# Reading a minibinder's interface with G10 protein

The binder covers a surface of G10 protein, from the fungal group leotiomyceta, where helices and neighbouring loops present a mix of nonpolar, polar and charged side chains. The binder itself is a helical protein of 73 residues.

Target sequence: MPPVRTSRNRKPPPAGFDDIEDTLLEFSNKMKDAENAPHEGKKKHEVLWPIFQISHQRSRYIYDLYYEKEAISKQLYDWLLKNNYADANLIAKWKKQGYEKLCCLRCIQTKETNFNATCICRVPKAQLKEDQMIQCVSCGCRGCASSD

Starting binder: GMSEEEEYRLVREMLEEFLREKGIEYSPEELEILARQLHYLFRMNFGGADEEEAREEIRSFLENFYKYLFKNQ

Predicted structure:
Amino acid sequence: MPPVRTSRNRKPPPAGFDDIEDTLLEFSNKMKDAENAPHEGKKKHEVLWPIFQISHQRSRYIYDLYYEKEAISKQLYDWLLKNNYADANLIAKWKKQGYEKLCCLRCIQTKETNFNATCICRVPKAQLKEDQMIQCVSCGCRGCASSD
Amino acid sequence: GMSEEEEYRLVREMLEEFLREKGIEYSPEELEILARQLHYLFRMNFGGADEEEAREEIRSFLENFYKYLFKNQ
Repeated sequence: MPPVRTSRNRKPPPAGFDDIEDTLLEFSNKMKDAENAPHEGKKKHEVLWPIFQISHQRSRYIYDLYYEKEAISKQLYDWLLKNNYADANLIAKWKKQGYEKLCCLRCIQTKETNFNATCICRVPKAQLKEDQMIQCVSCGCRGCASSD
Repeated sequence: GMSEEEEYRLVREMLEEFLREKGIEYSPEELEILARQLHYLFRMNFGGADEEEAREEIRSFLENFYKYLFKNQ
């Protein structure tokens, strides 16, 4: 289930888009492949985990290009966010101390976790039993605490 | 445009109606989990839509969800 709405912007993308366009197409193809993959034996919510994970990877790619590598302009970066190539709200959290590896926004919303607690995937692995199995219900992440 | 909470309620209502129409069994916990997942995916691509646009886009998500979960078994 690729969630991307493709209403095309009529003006050309900013300079530099052609340098990353093939990589963005690879993410789109991964989304399509995940949609068509067999789902035997999976619980209903687990079927969606690959879509969340690929979206996270694409957002991280764009975040790294702009903030870590400084390889794209602010104009191109803003355009990518405006055109839904990355999750702007998730990226904003990655810039905050303690959230650098956050897997999705649902894990830190108190309404989403019942009992006003964050998702267990936010618990540092050092505080878990050695063989304790952890997965985020929303995206399947096996741990996203920044200290790990 | 719709607020995030209004969008979630619409997604959940339409998801439940869709599951019932297709004869798919679900628990209240399963419905909540799926509705939250679909709402998150919807907001990444379509947040801020008016109700008519939101209904159309949610229907599209639900049809893909049905294919993805049940028709490709």

Every structure and binding effect described here is computed rather than measured. Each variant carries swaps in the binder and is compared with the template, the best design so far. Residues belong to the binder unless identified as the target's.

## Variant 1

His39 hydrogen-bonds to target Arg106, and Tyr68 rests against target Met1, Glu35, Val47 and Ile51. What happens to binding with tryptophan in place of His39 and lysine in place of Tyr68?

Result: Predicted binding deteriorates. The binder shifts, with Trp39 only grazing target Gln109 and Lys68 brushing target Glu35 and Asn36. Losing either the hydrogen bond or the ring's packing could be responsible.

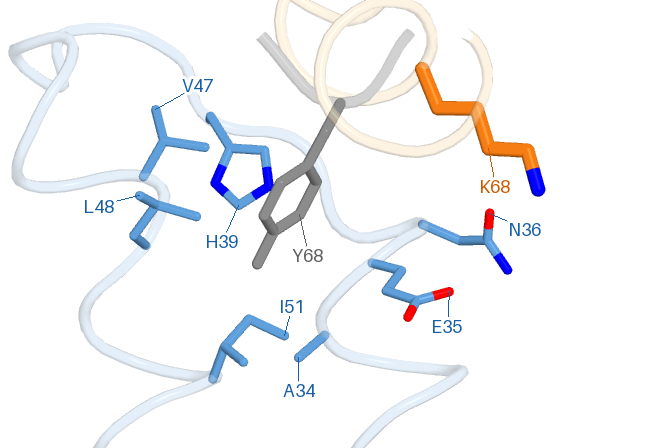
Lysine (orange) in place of Tyr68 (gray), with target residues including Glu35, Asn36 and Val47 in blue. The close-ups each come from a single predicted structure, whose polar contacts are dashed; only those that persist from model to model count as bonds in the text.

## Variant 2

Leu38 touches target Leu48, and Leu69 meets target Lys44 and Val47. True or false: with lysine in place of Leu38 and valine in place of Leu69, binding stays about equal?

Result: False; predicted binding is far worse, with no reliable bound arrangement. A charge beside target Leu48 may be costly, as may valine's shorter reach.

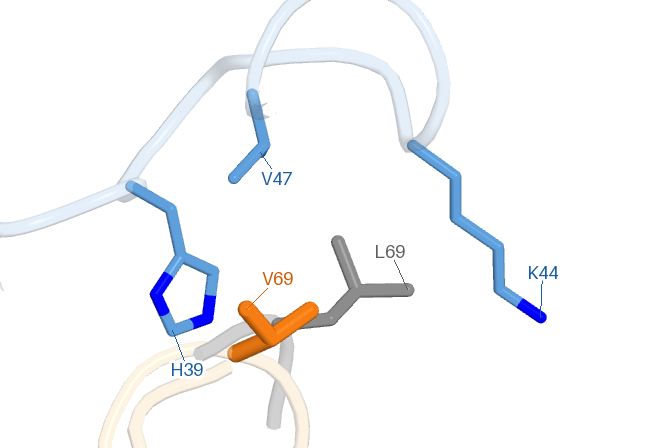
Valine in place of Leu69, with target His39, Lys44 and Val47.

## Variant 3

Glu25 grazes target Lys44. Gln37 hydrogen-bonds to the backbone of target His45 and Ser138 while nestling against target Leu48 and Phe52. How do asparagine in place of Glu25 and tyrosine in place of Gln37 change affinity?

Result: They sharply lower predicted affinity, and the binder cannot be placed with confidence. A bulky ring probably cannot reproduce the hydrogen bonds of glutamine's amide.

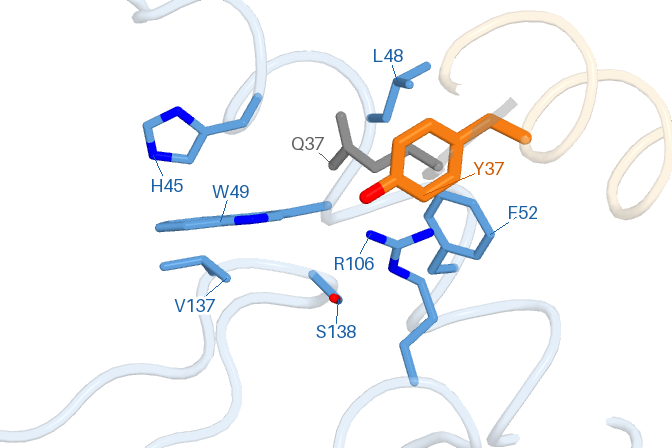
Tyrosine in place of Gln37, with target His45, Phe52 and Ser138.

## Variant 4

Glu57 makes no lasting target contact, while Tyr68 lies against target Met1, Glu35, Val47 and Ile51. Briefly, what do valine in place of Glu57 and leucine in place of Tyr68 do to binding?

Result: They improve predicted binding, and this variant becomes the template. Leu68 keeps those partners except target Ile51, and Val57 stays off the target. Leucine may fit more comfortably, but the contacts do not explain the gain or show which swap supplies it.

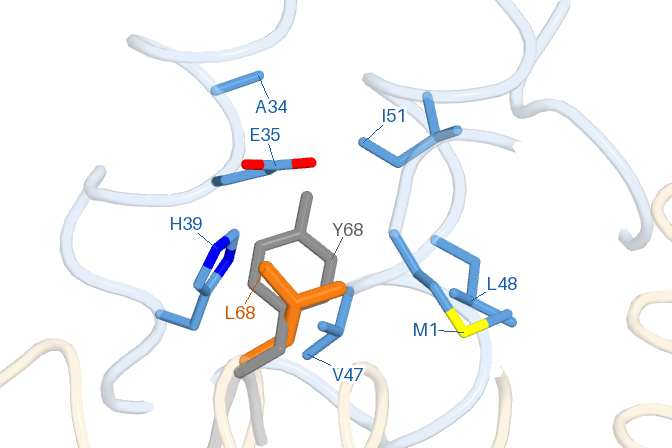
Leucine in place of Tyr68, with target Met1, Glu35, Val47 and Ile51.

## Variant 5

Met44 leans on target Asp87, and Leu68 on target Met1, Glu35 and Val47. Do glutamate in place of Met44 and tyrosine in place of Leu68 weaken the interaction?

Result: Yes, the modelled interaction weakens greatly. Glu44 sits beside target Asp87, suggesting charge repulsion. Tyr68 now meets target Glu35, Asn36 and His39, and Arg36 loses its salt bridge to target Glu112.

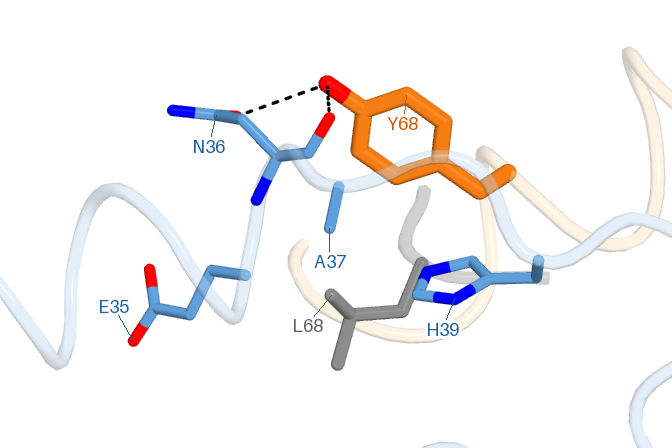
Tyrosine in place of Leu68 near target Glu35, Asn36 and His39, with the old binder overlaid on the new pose.

## Variant 6

Gln37 bonds to the backbone of target His45 and Ser138, while Leu62 has no consistent target partner. Should phenylalanine in place of Gln37 and methionine in place of Leu62 make binding worse?

Result: Yes, it is predicted to be much worse, and no convincing complex emerges. Phenylalanine's side chain cannot form those hydrogen bonds, a likely cause.

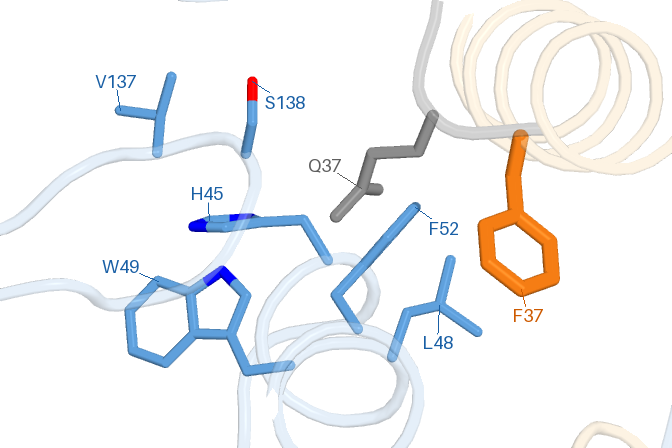
Phenylalanine in place of Gln37, with target His45, Leu48 and Ser138.

## Variant 7

Arg36 forms a salt bridge with target Glu112 near the like-charged target Arg106, and Phe65 touches target Leu48. What happens with isoleucine in place of Arg36 and glycine in place of Phe65?

Result: Predicted binding deteriorates sharply. Ile36 rests on target Arg106 without the salt bridge, and Gly65 has no stable target contact. Both losses may matter, and glycine may also loosen its helix.

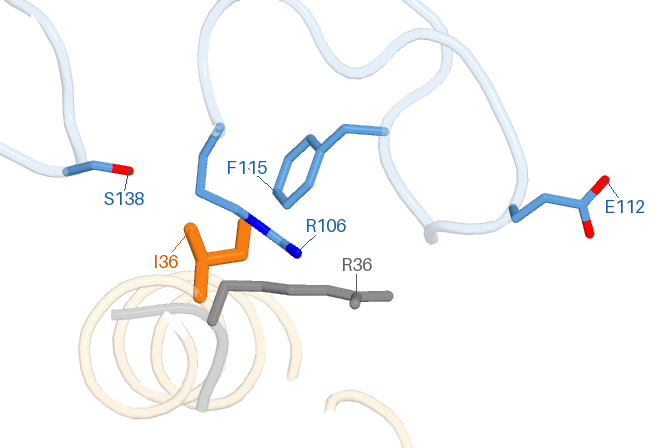
Isoleucine in place of Arg36, with target Arg106 and Glu112.

## Variant 8

Gln37 reaches the target backbone beside target Leu48 and Phe52, while Leu62 stays off the interface. True or false: arginine in place of Gln37 and isoleucine in place of Leu62 leave binding about equal?

Result: False; computed binding is far worse, and the binder's placement is uncertain. Arginine's length and charge probably suit this partly nonpolar site poorly.

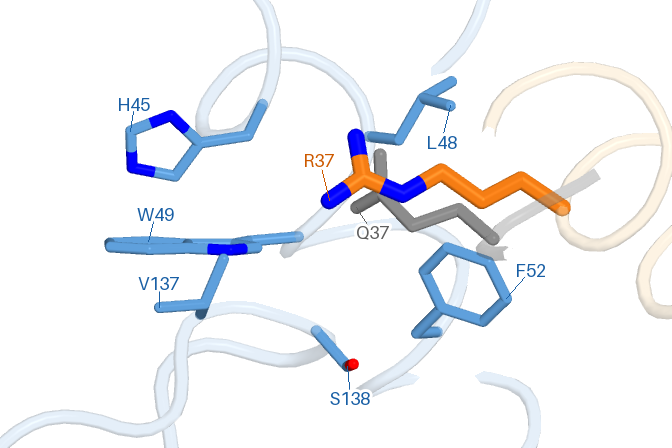
Arginine in place of Gln37, with target His45, Leu48 and Phe52.

## Variant 9

Phe61 contacts target Met1 and Pro3, and Leu68 contacts target Met1, Glu35 and Val47. How do histidine in place of Phe61 and phenylalanine in place of Leu68 change affinity?

Result: Expected affinity falls steeply. The binder shifts, and although Phe68 gains target His39, Leu48 and Ile51, positions 61, 64 and 68 all lose target Met1. The new packing apparently cannot offset that lost hold on the target's N-terminus.

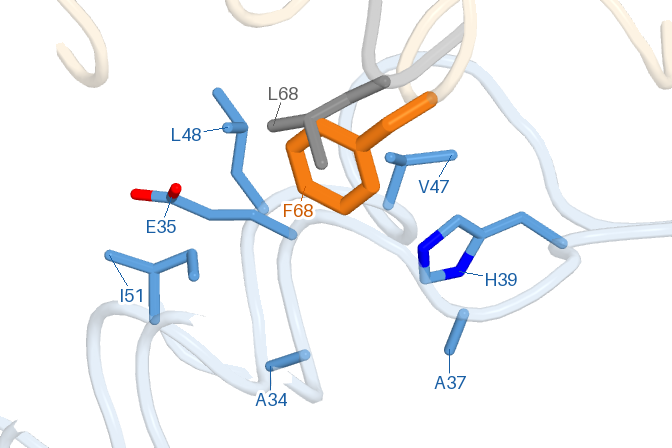
Phenylalanine in place of Leu68, with target Glu35, His39, Val47 and Ile51.

## Variant 10

Arg36 pairs with target Glu112, and Gln37 bonds to the target backbone. Briefly, what do alanine in place of Arg36 and threonine in place of Gln37 do to binding?

Result: They severely impair predicted binding, leaving no dependable model of the complex. Alanine cannot form a salt bridge, and threonine is probably too short to stand in for glutamine.

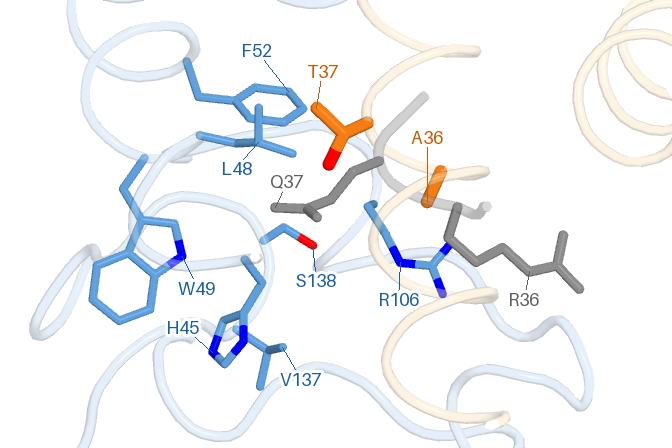
Alanine in place of Arg36 and threonine in place of Gln37, with target His45, Arg106 and Ser138.

## Variant 11

Gln37 bonds to target His45 and Ser138, and Phe61 rests on target Met1 and Pro3. Do phenylalanine in place of Gln37 and isoleucine in place of Phe61 weaken the interaction?

Result: Yes, the predicted loss is large, with no clear binding geometry. Phe37 fares poorly alongside two different swaps, which points to the missing glutamine without isolating it.

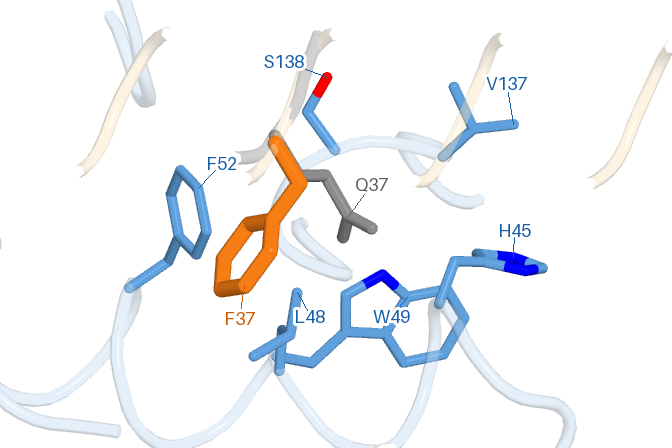
Phenylalanine in place of Gln37 near target His45, Phe52 and Ser138, with the variant overlaid on the template's pose.

## Variant 12

Leu19, in the first helix, has no regular target contact, while Leu34, in the second, touches target Lys44 and His45. Should phenylalanine in place of Leu19 and isoleucine in place of Leu34 make binding worse?

Result: No, predicted binding is better, and both swaps join the template. Phe19 reaches target Lys44, and Ile34 keeps both partners. Leu38, Leu41 and Asn45 gain packing against target Leu48, Ile51 and Asn84, respectively. The pair may seat the second helix more snugly.

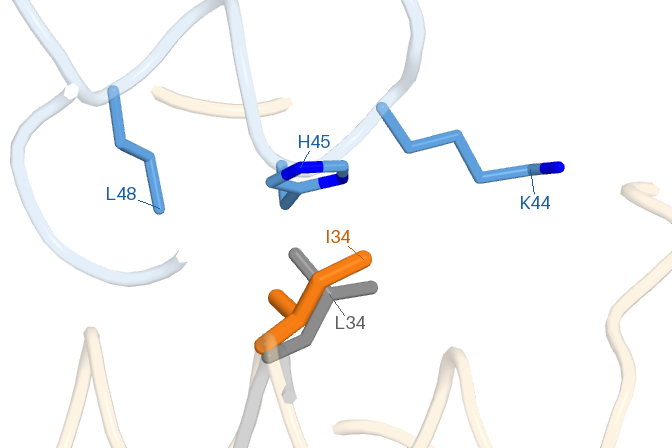
Isoleucine in place of Leu34, with target Lys44, His45 and Leu48.

## Variant 13

Arg36 pairs with target Glu112. Tyr40 lies against target Phe52, Cys104, Leu105 and Arg106, hydrogen-bonding to target Asp87 and the backbone of target Leu105. What happens with glutamate in place of Arg36 and phenylalanine in place of Tyr40?

Result: Modelled binding deteriorates greatly. Glu36 forms salt bridges with target Arg106 and Lys111, while Phe40 keeps only its packing against target Phe52 and Leu105. The new charge pairs seemingly cannot replace the original bridge and the tyrosine's hydrogen bonds.

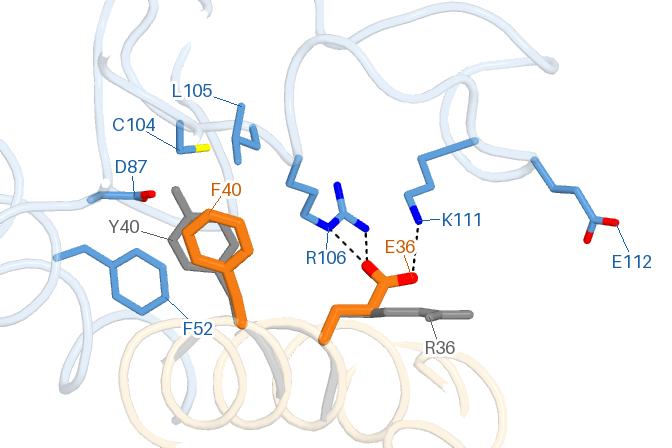
Glutamate in place of Arg36 and phenylalanine in place of Tyr40, with target Phe52, Asp87, Arg106 and Lys111.

## Variant 14

Glu30 forms a salt bridge with target Lys44, and Phe61 now touches target Pro2. True or false: tryptophan in place of Glu30 and tyrosine in place of Phe61 leave binding about equal?

Result: False; predicted binding is much worse, with no trustworthy placement. Losing the salt bridge is a plausible cause, though tyrosine's hydroxyl may contribute.

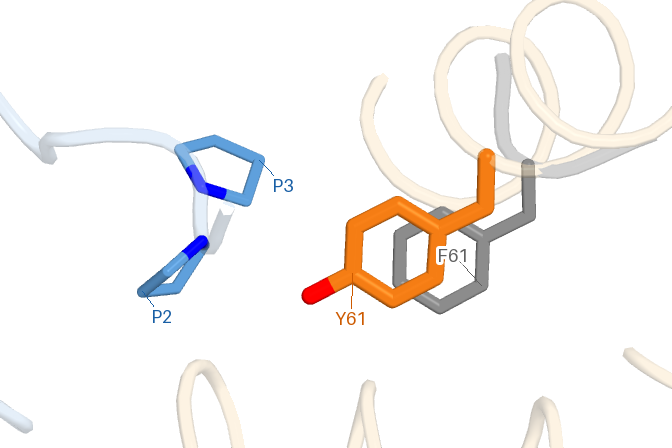
Tyrosine in place of Phe61, with target Pro2 and Pro3.

## Variant 15

Ile24, in a loop, rests on target Lys44, and Glu53 forms a salt bridge with target Arg5. How do histidine in place of Ile24 and aspartate in place of Glu53 change affinity?

Result: They lower predicted affinity. Neither new residue holds a target contact, and Glu30 loses its bridge to target Lys44. Aspartate keeps the charge but probably lacks the reach.

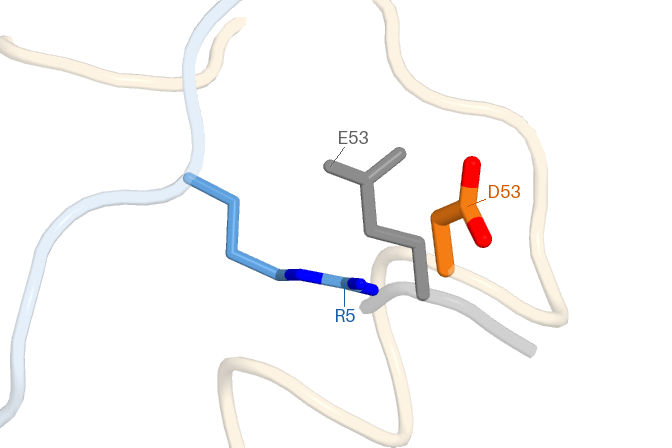
Aspartate in place of Glu53, with target Arg5.

## Variant 16

Tyr40 hydrogen-bonds to target Asp87 and Leu105, while Asn72 skims target Pro38. Briefly, what do arginine in place of Tyr40 and lysine in place of Asn72 do to binding?

Result: They impair computed binding. Arg40 touches target Phe52 and Cys104 without those hydrogen bonds, and Lys72 finds no lasting partner. New contacts from Met44 and Gln73 apparently do not compensate.

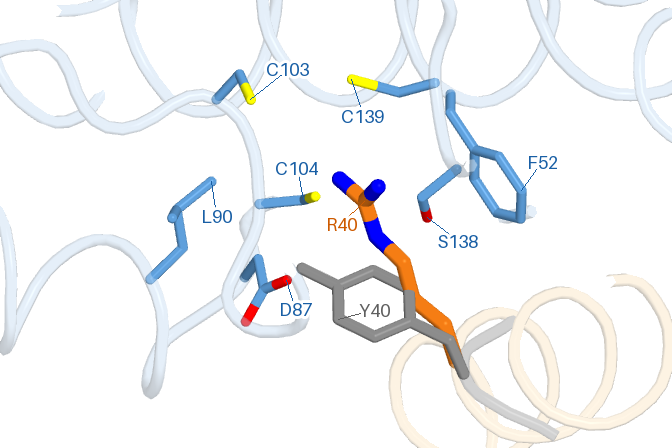
Arginine in place of Tyr40, with target Phe52, Asp87 and Cys104.

## Variant 17

Ile34 sits against target Lys44 and His45, and Phe61 against target Pro2. Do alanine in place of Ile34 and valine in place of Phe61 weaken the interaction?

Result: Yes, the predicted interaction is far weaker, and the bound arrangement is unresolved. The smaller side chains probably leave gaps in the packing.

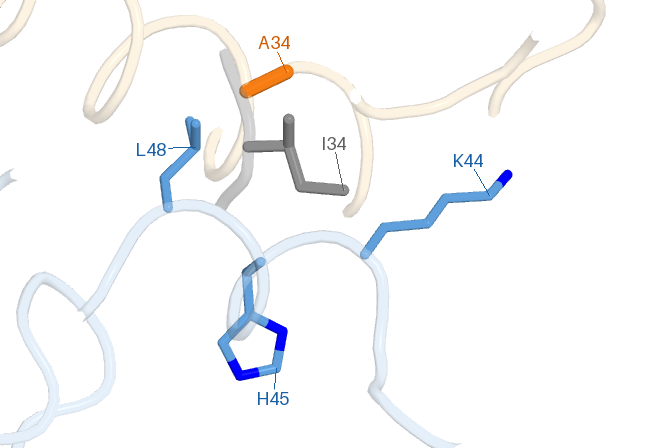
Alanine in place of Ile34, with target Lys44, His45 and Leu48.

## What this target wants from a binder

Variant 12 is the best overall and is predicted to bind far better than the start. It carries Phe19 and Ile34, plus Val57 and Leu68 from variant 4.

Final binder: GMSEEEEYRLVREMLEEFFREKGIEYSPEELEIIARQLHYLFRMNFGGADEEEAREVIRSFLENFYKLLFKNQ

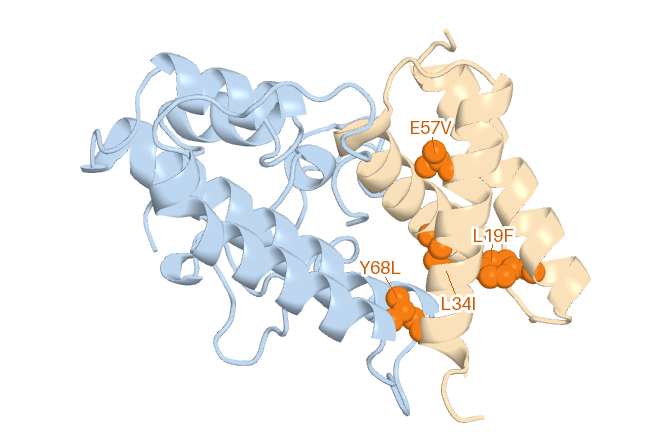
The final complex, with the target pale blue, the binder pale orange and side chains that differ from the start as orange spheres.

Because every variant pairs two swaps, preferences at single positions are inferences. In the second helix, the predictions favor side chains that both pack and hydrogen-bond: Gln37 against the backbone of target His45, Val137 and Ser138, and Tyr40 among target Phe52, Asp87 and Leu105.

Around these, they favor nonpolar packing. Phe19, Ile24 and Ile34 meet target Lys44, while Leu38, Leu41, Phe65, Leu68 and Leu69 together cover target Val47, Leu48, Ile51 and Phe52. Phe61 holds the target's N-terminus. Long charged side chains complete the interface, with Glu30, Arg36 and Glu53 pairing with target Lys44, Glu112 and Arg5, respectively.

The predictions argue against replacing Gln37, Tyr40, Arg36 or Phe61, shrinking the packing residues at positions 34, 65 and 69, putting lysine at position 38 or 68, or setting an acid beside target Asp87.